User: The target is ribonuclease VapC from Phyllobacteriaceae.

Target sequence: MVIDASVAVPWLIETPFSASARRVRPALLLAPSLLLVETTNVLLRYVKIAGALPEPIASRLATLERVIGTFVDDRELLRSATDIAMDNNHKIYDCLYLALSLERGEPLATADRRLAALAEKLGVSVELVVAE

Starting binder: DDDDDDDDDDEKLKKLLKEILKIADEMIKAGASKKEIYETAIELYDKNGYNNRPDFVLFMALAHPVIKALLNQ

Predicted complex (target, then binder):
Amino acid sequence: MVIDASVAVPWLIETPFSASARRVRPALLLAPSLLLVETTNVLLRYVKIAGALPEPIASRLATLERVIGTFVDDRELLRSATDIAMDNNHKIYDCLYLALSLERGEPLATADRRLAALAEKLGVSVELVVAE
Amino acid sequence: DDDDDDDDDDEKLKKLLKEILKIADEMIKAGASKKEIYETAIELYDKNGYNNRPDFVLFMALAHPVIKALLNQ
């Protein structure tokens, strides 16, 4: 199972997606290393706008790294992700997740309906995380 | 320049957040469900052309505690 920031952030801070995201618990979780950067940026901007988080950002990121068994270096995915981005006129950041799912034959979990639609178009099975 | 930088992206997100919180307050007064309010927030985000997936989850994370507080009034 590949996951993106729209699943990982709901694990770390409470959102309407958090109950659905917590049910995403297969034996193996995968992500591009980009996930750590995207998640960090969301948490930093959340603190800037909302004022604080109860737990430090570093503690939350350490939890994420422990839960995800395998991070794949973005450099290993870039060629495939670039082809997907060009062929579908889609952002490279999202295409790294799709490239990983295709390379490993793994489904994608996401709360982003646009990414889910592109994944399905490419033959990637999707576990859609929903607001509850 | 009237075009944006990184600080202006946060200002756009804050403006969208204020808009959805006003709509949510009206929907709550009209008897709308929690599910209907969050689906409206998702649709509003999508219609504003924000195609940044991390910004989407940030927006929903910022809206969540305030919508919950409004629902508990």
């Amino acid at each position: 199972m590949v996951i993106d920031a729209s699943v990982a952030v709901p694990w770390l801070i409470e959102t309407p997606f958090s109950a659905s995201a917590r049910r995403v618990r297969p034996a193996l979780l995968l992500a591009p290393s980009l996930l750590l950067v995207e998640t960090t940026n969301v948490l930093l901007r959340y603190v800037k706008i909302a004022g604080a988080l109860p737990e430090p950002i570093a503690s939350r990121l350490a939890t994420l790294e422990r839960v995800i068994g395998t991070f794949v270096d973005d450099r290993e995915l870039l060629r495939s992700a670039t082809d997907i981005a060009m062929d579908n006129n889609h952002k490279i950041y999202d295409c790294l997740y799709l490239a990983l799912s295709l390379e490993r034959g793994e489904p994608l979990a996401t709360a982003d309906r646009r990414l889910a639609a592109l994944a399905e178009k490419l033959g990637v099975s999707v576990e859609l995380v929903v607001a509850e | 320049d009237d075009d944006d930088d990184d600080d202006d992206d946060d200002e756009k997100l804050k403006k969208l957040l204020k808009e959805i919180l006003k709509i949510a307050d009206e929907m709550i007064k009209a008897g709308a469900s929690k599910k209907e309010i969050y689906e409206t927030a998702i649709e509003l985000y999508d219609k504003n052309g924000y195609n940044n997936r991390p910004d989407f989850v940030l927006f929903m994370a910022l809206a969540h505690p305030v919508i919950k507080a409004l629902l508990n009034q």

Every structure and outcome here comes from prediction, with nothing measured in an assay.

The first step is L58I, where binder Leu58 rests against target Val42, Arg45 and Tyr46. What happens?

Model: Computed binding goes down, so the starting design remains the current lead. Ile58 keeps those neighbors, but binder Pro54 loses target Glu38, among other losses. Branching close to the backbone may shift how this helix sits.

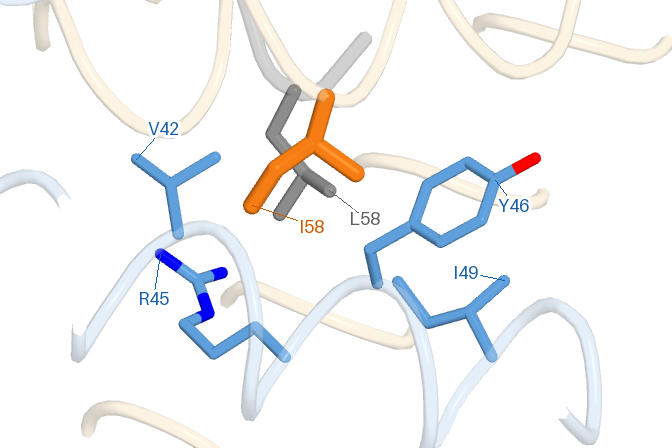
L58I beside target Val42, Arg45, Tyr46 and Ile49, with the old side chain gray, the new one orange and target residues blue. Only one of the repeated predictions is pictured each time, with dashes for its possible hydrogen bonds; the text goes by what most predictions agree on, which may be fewer bonds.

User: What about L13K with P54V? Binder Leu13 grazes target Arg45 and Ile49, while Pro54 meets target Glu38.

Model: Predicted binding is about the same, and neither is kept. Val54 still meets Glu38, while Lys13 brings a like charge near Arg45 without an evident net cost.

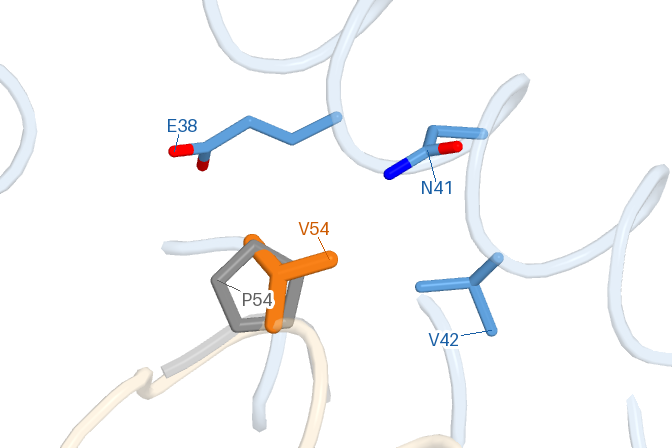
P54V near target Glu38, Asn41 and Val42.

User: Next come E39T and L62R. Binder Glu39 forms a salt bridge with target Arg113, and Leu62 lies against target Tyr46, Ile49 and Ala50.

Model: The calculation strongly disfavors the pair. No reliable bound arrangement emerges, so the cause is uncertain. Putting a charge on that hydrophobic patch could hurt, as could losing the salt bridge.

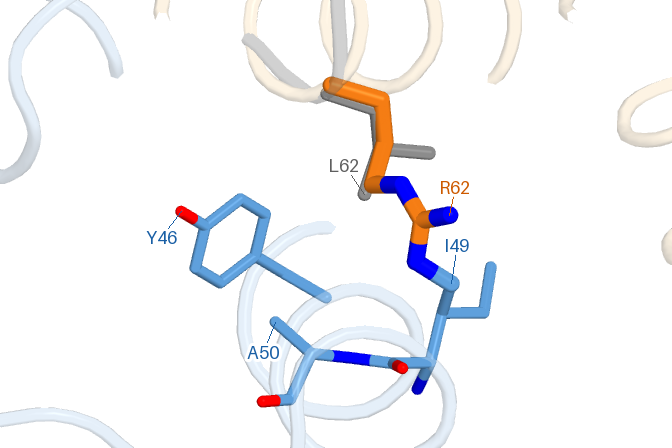
L62R with target Tyr46, Ile49 and Ala50.

User: And K34N with L58E? Binder Lys34 brushes target Glu132, and Leu58 sits against target Val42, Arg45 and Tyr46.

Model: This design is predicted to bind far more weakly, and its placement is unreliable. Burying a carboxylate where leucine fits is a plausible penalty, though K34N may contribute.

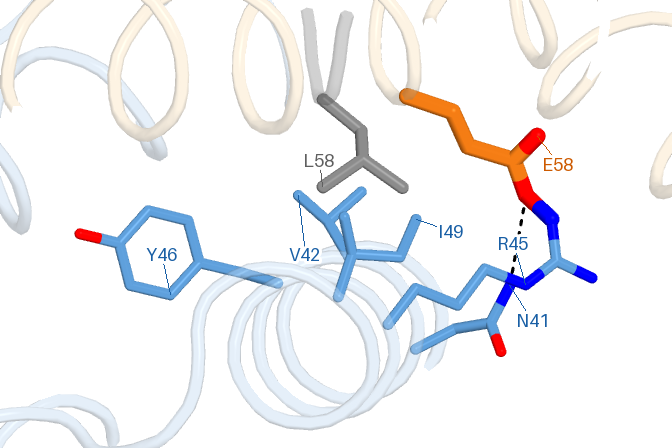
L58E among target Val42, Arg45, Tyr46 and Ile49.

User: How do D46S and L58F fare at that same patch? Binder Asp46 has a backbone hydrogen bond with target Arg114.

Model: Computed binding falls sharply. Ser46 has no lasting contact, while Phe58 adds target Ile49 to leucine's partners. Binder Val57 loses target Val42, so the ring may crowd the site, but the changes cannot be separated.

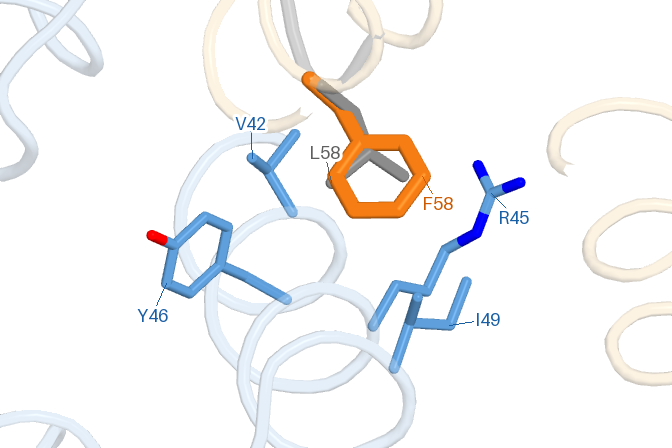
L58F against target Val42, Arg45, Tyr46 and Ile49.

User: Consider D7Q and L62V. Binder Asp7 pairs with target Lys48, and Leu62 covers target Tyr46, Ile49 and Ala50.

Model: They are predicted to weaken binding and are dropped. Neutral Gln7 gives up the salt bridge, and the shorter Val62 misses Ala50. Either loss could matter.

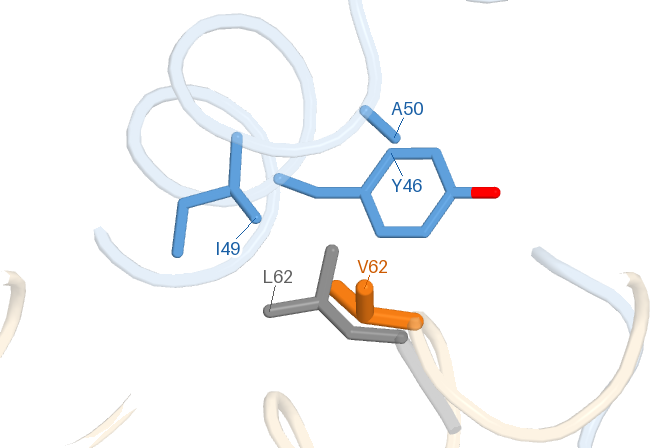
L62V beside target Tyr46, Ile49 and Ala50.

User: What of D46E with P65K? Binder Asp46 has its backbone bond with target Arg114, and Pro65 only skims target Tyr46.

Model: The calculation favors this pair, which becomes the current lead. The longer Glu46 forms a salt bridge with target Arg113, while Lys65 lies against target Ala50 and hydrogen bonds to its backbone. Added reach may help at either position.

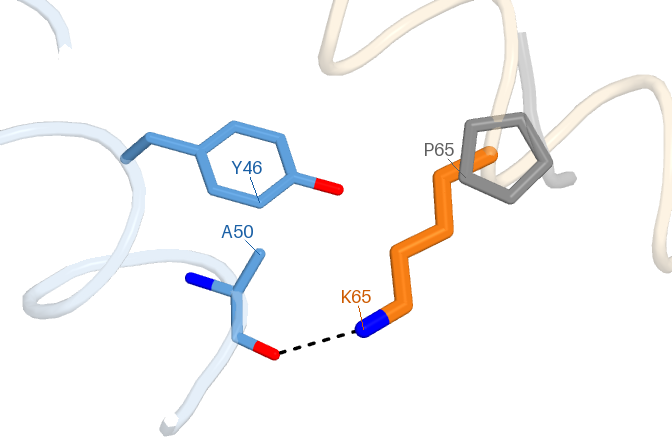
P65K near target Tyr46 and Ala50.

User: Then H64Y alone? Binder His64 lies along target Glu14, Thr15 and Pro16.

Model: It is predicted to bind more tightly and is carried forward. Tyr64 touches the same loop, which its larger ring probably covers better. Elsewhere, binder Lys35 gains a hydrogen bond to the backbone of target Ala131, while Lys65 loses its own.

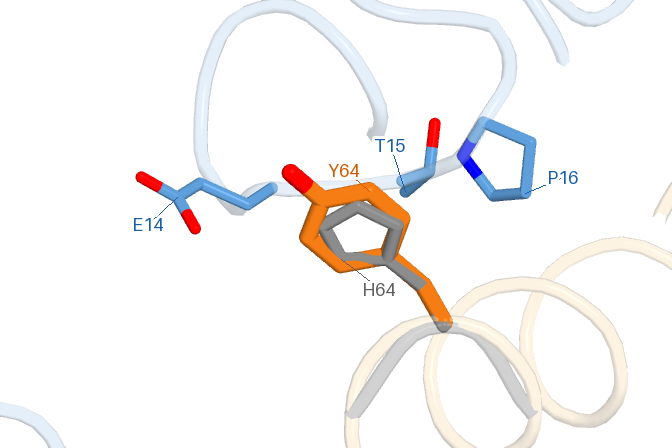
H64Y along target Glu14, Thr15 and Pro16.

User: Now N51T and A61I. Binder Asn51 has a backbone hydrogen bond with target Lys91 and touches Arg114, while Ala61 meets target Tyr46.

Model: This step is disfavored by the calculation. Thr51 keeps both partners, and Ile61 adds target Val9 and Ile13. However, binder Arg53 loses target Asp112 and Leu58 loses target Val42, so local gains may come at the expense of the wider fit.

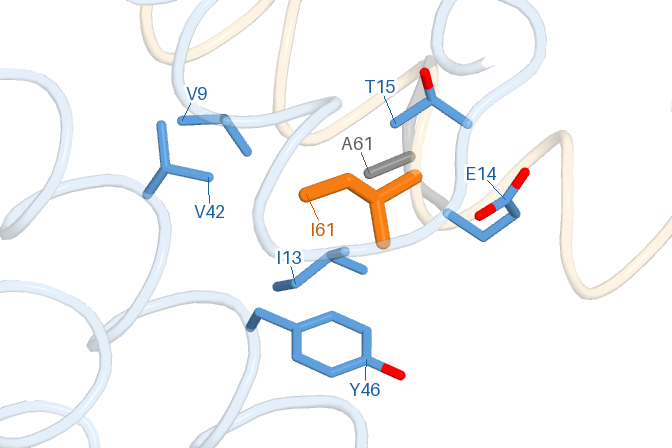
A61I among target Val9, Ile13, Val42 and Tyr46.

User: What about Y38V, P54A and F56Y? Binder Tyr38 touches target Pro16 and Glu132, Pro54 touches Glu38, and Phe56 touches Phe17.

Model: Computed binding drops. Val38 retains only Pro16, Ala54 makes glancing contacts, and Tyr56 stays on Phe17. Binder Ile42 also loses Phe17, so thinner coverage of the target's Pro16 and Phe17 is one possible explanation.

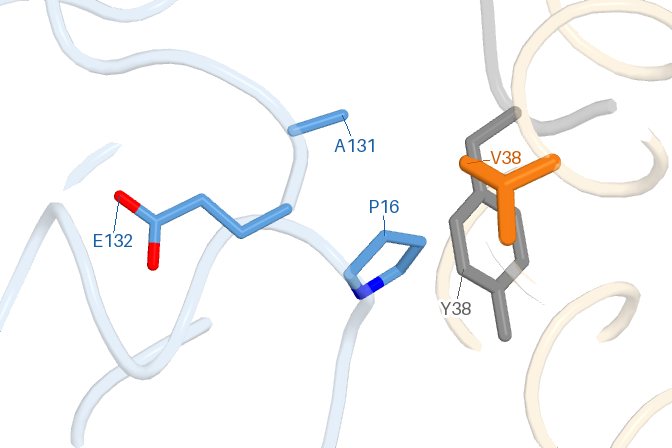
Y38V with target Pro16, Ala131 and Glu132.

User: And I42M with A61Y? Binder Ile42 contacts target Phe17, and Ala61 contacts target Tyr46.

Model: Much weaker binding is predicted. Met42 adds target Arg113, and Tyr61 spreads across target Ile13, Glu14, Thr15, Tyr46 and Leu53. Yet binder Lys14, Lys35 and Arg53 lose contacts, suggesting that the added bulk displaces the binder.

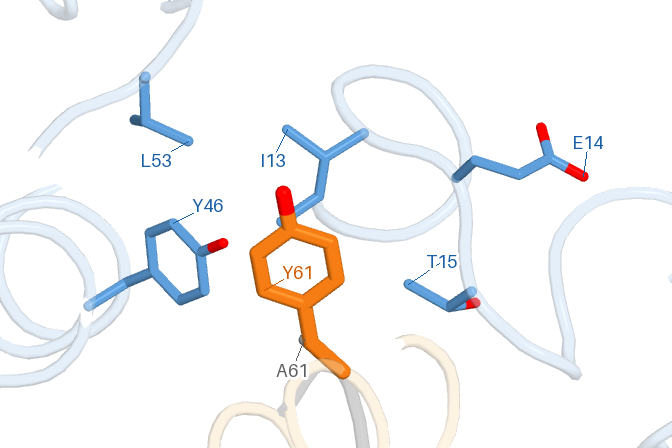
A61Y amid target Ile13, Glu14, Thr15, Tyr46 and Leu53.

User: Take L13Y and Y64F. Binder Leu13 brushes target Arg45, and Tyr64 covers target Glu14, Thr15 and Pro16.

Model: These are strongly disfavored by the calculation. Tyr13 finds no steady partner, and Phe64 keeps only Pro16. Histidine and tyrosine both span the loop, hinting that a polar group on the ring matters, although L13Y may share the blame.

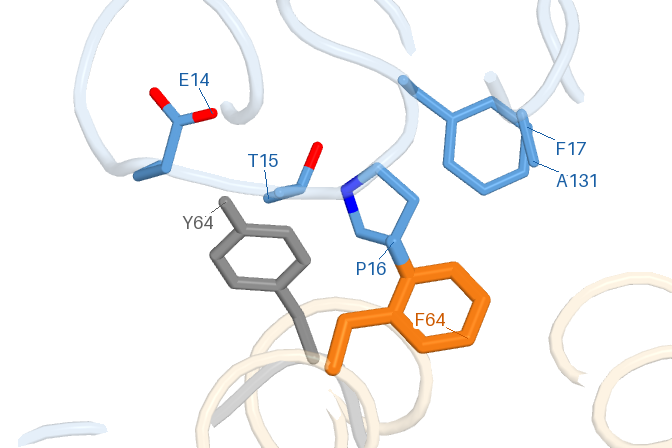
Y64F beside target Glu14, Thr15 and Pro16.

User: How about E39W, P54K and K65V? Binder Glu39 pairs with target Arg113, Pro54 meets Glu38, and Lys65 rests on Ala50.

Model: Together they are predicted to weaken binding. Trp39 lies against Arg113 without a charge pair, Lys54 touches target Glu38 and Val42 without forming a salt bridge, and Val65 only grazes target Tyr46. Lost charge pairing or reach could be responsible.

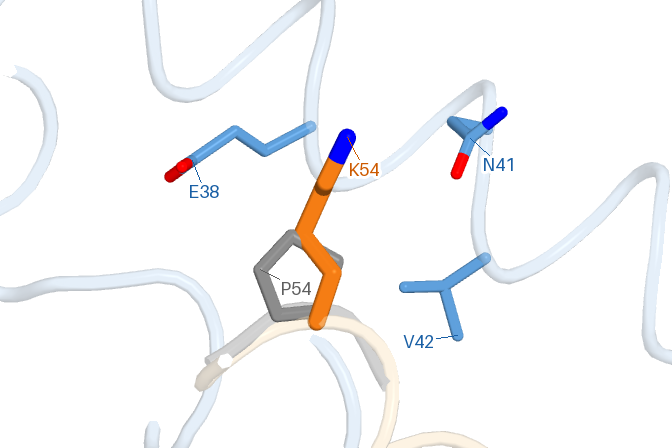
P54K near target Glu38, Asn41 and Val42.

User: Next are D9K, E43D and D55S. Binder Asp9 skims target Arg45, Glu43 has no stable partner, and Asp55 forms a salt bridge with Arg45.

Model: Computed binding goes up, and all three enter the current lead. Asp43 pairs with target Arg113 as binder Glu39 lets go. Ser55 hydrogen bonds to Arg45, which Lys9 still only skims. A salt bridge at 55 thus seems dispensable, though the contacts do not show which change helps.

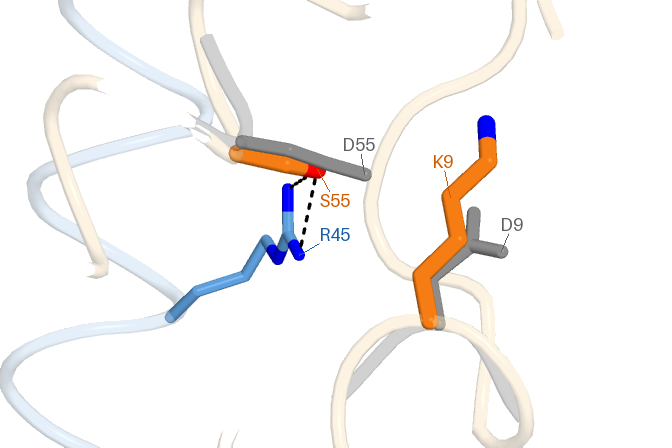
D55S and D9K around target Arg45.

User: What do V57I and A61I do? Binder Val57 touches target Ser6 and Val9, while Ala61 now touches target Ile13 and Tyr46.

Model: The calculation shows little difference, so neither is adopted. Ile57 adds target Ala5 and Val42, and Ile61 keeps alanine's partners. Binder Leu58 loses Val42, perhaps offsetting the gain.

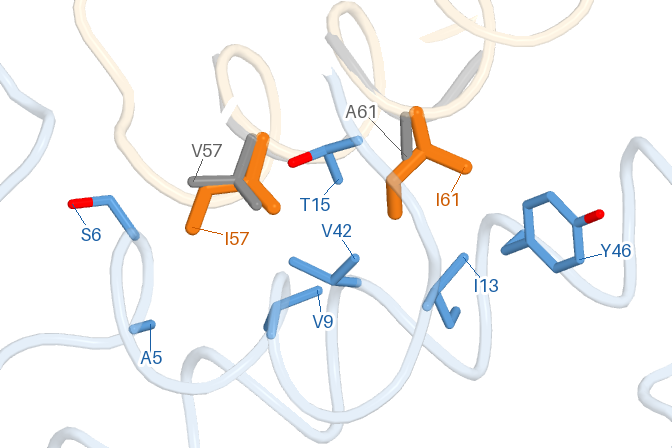
V57I and A61I with target Ala5, Ser6, Val9, Ile13, Val42 and Tyr46.

User: And K14Y with L58I? Binder Lys14 leans on target Ile49, and Leu58 on target Val42, Arg45 and Tyr46.

Model: The design is predicted to bind more weakly. Tyr14 loses Ile49, Ile58 loses Tyr46, and binder Pro54 again leaves target Glu38. This agrees with L58I alone, suggesting that leucine's shape matters as well as its hydrophobicity.

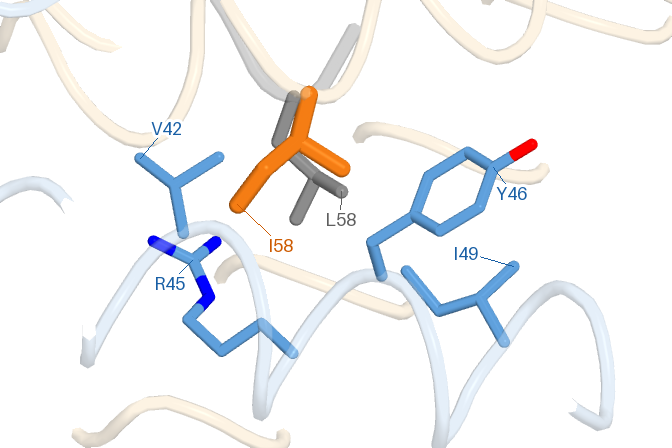
L58I next to target Val42, Arg45, Tyr46 and Ile49.

User: What about D1P and P54A? Binder Asp1 pairs with target Lys91, and Pro54 contacts target Glu38.

Model: Computed binding holds roughly level, and the current lead stays. Pro1 has no steady contact, and Ala54 lightly touches target Glu38, Asn41, Val42 and Arg45. Neither the terminal salt bridge nor the proline at 54 appears essential.

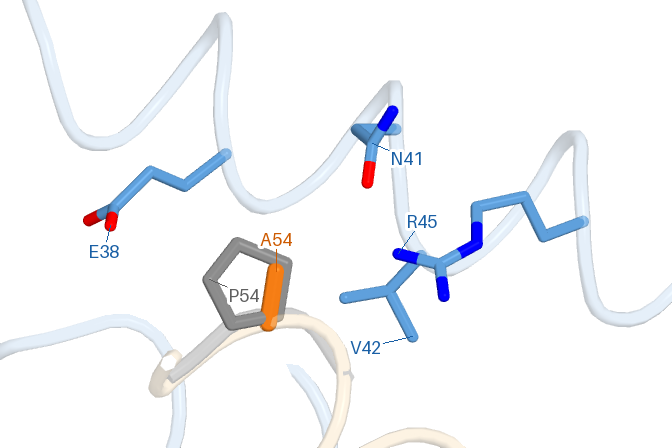
P54A near target Glu38, Asn41, Val42 and Arg45.

User: Which design is best overall, and what does this target want?

Model: The best carries D9K, E43D, D46E, D55S, H64Y and P65K. It is predicted to bind far more tightly than the start, with a confidently modelled interface.

Final binder: DDDDDDDDKDEKLKKLLKEILKIADEMIKAGASKKEIYETAIDLYEKNGYNNRPSFVLFMALAYKVIKALLNQ

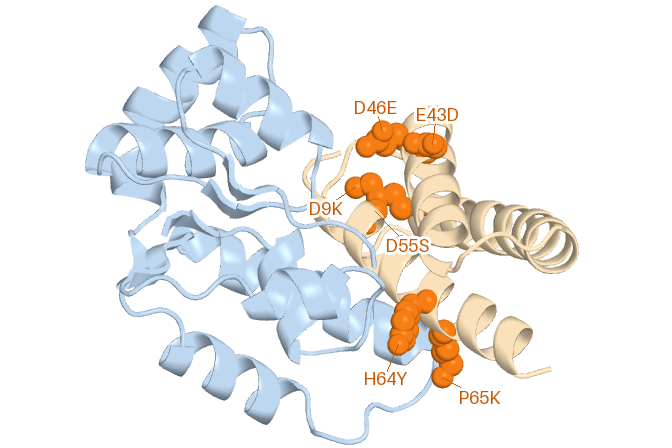
The final complex, with the target pale blue, the binder pale orange and side chains that differ from the start as orange spheres.

The predictions favor a closely fitted hydrophobic face on the binder's third helix: Leu58 against target Val42, Arg45 and Tyr46, Leu62 against target Tyr46 and Ile49, and modestly sized residues at 57 and 61. Tyrosine at 64 suits the target loop from Glu14 to Pro16, the clearest gain from a single change. Binder Tyr38, Ile42, Phe56 and Met60 cover target Pro16 and Phe17.

Charged contacts complete the modelled interface. Binder Arg53, never varied, pairs with target Asp4, Glu38, Asp94 and Asp112. Binder Asp43 and Glu46 meet target Arg113, while binder Asp7 and Asp10 meet target Lys48 and Arg45. Binder positions 1 and 54 appear more tolerant.

The predictions argue against isoleucine at 58. With less certainty, because other changes accompany them, they also disfavor charge at 58 or 62, large rings at 58 or 61, a shorter side chain at 62, and removing the hydroxyl from Tyr64.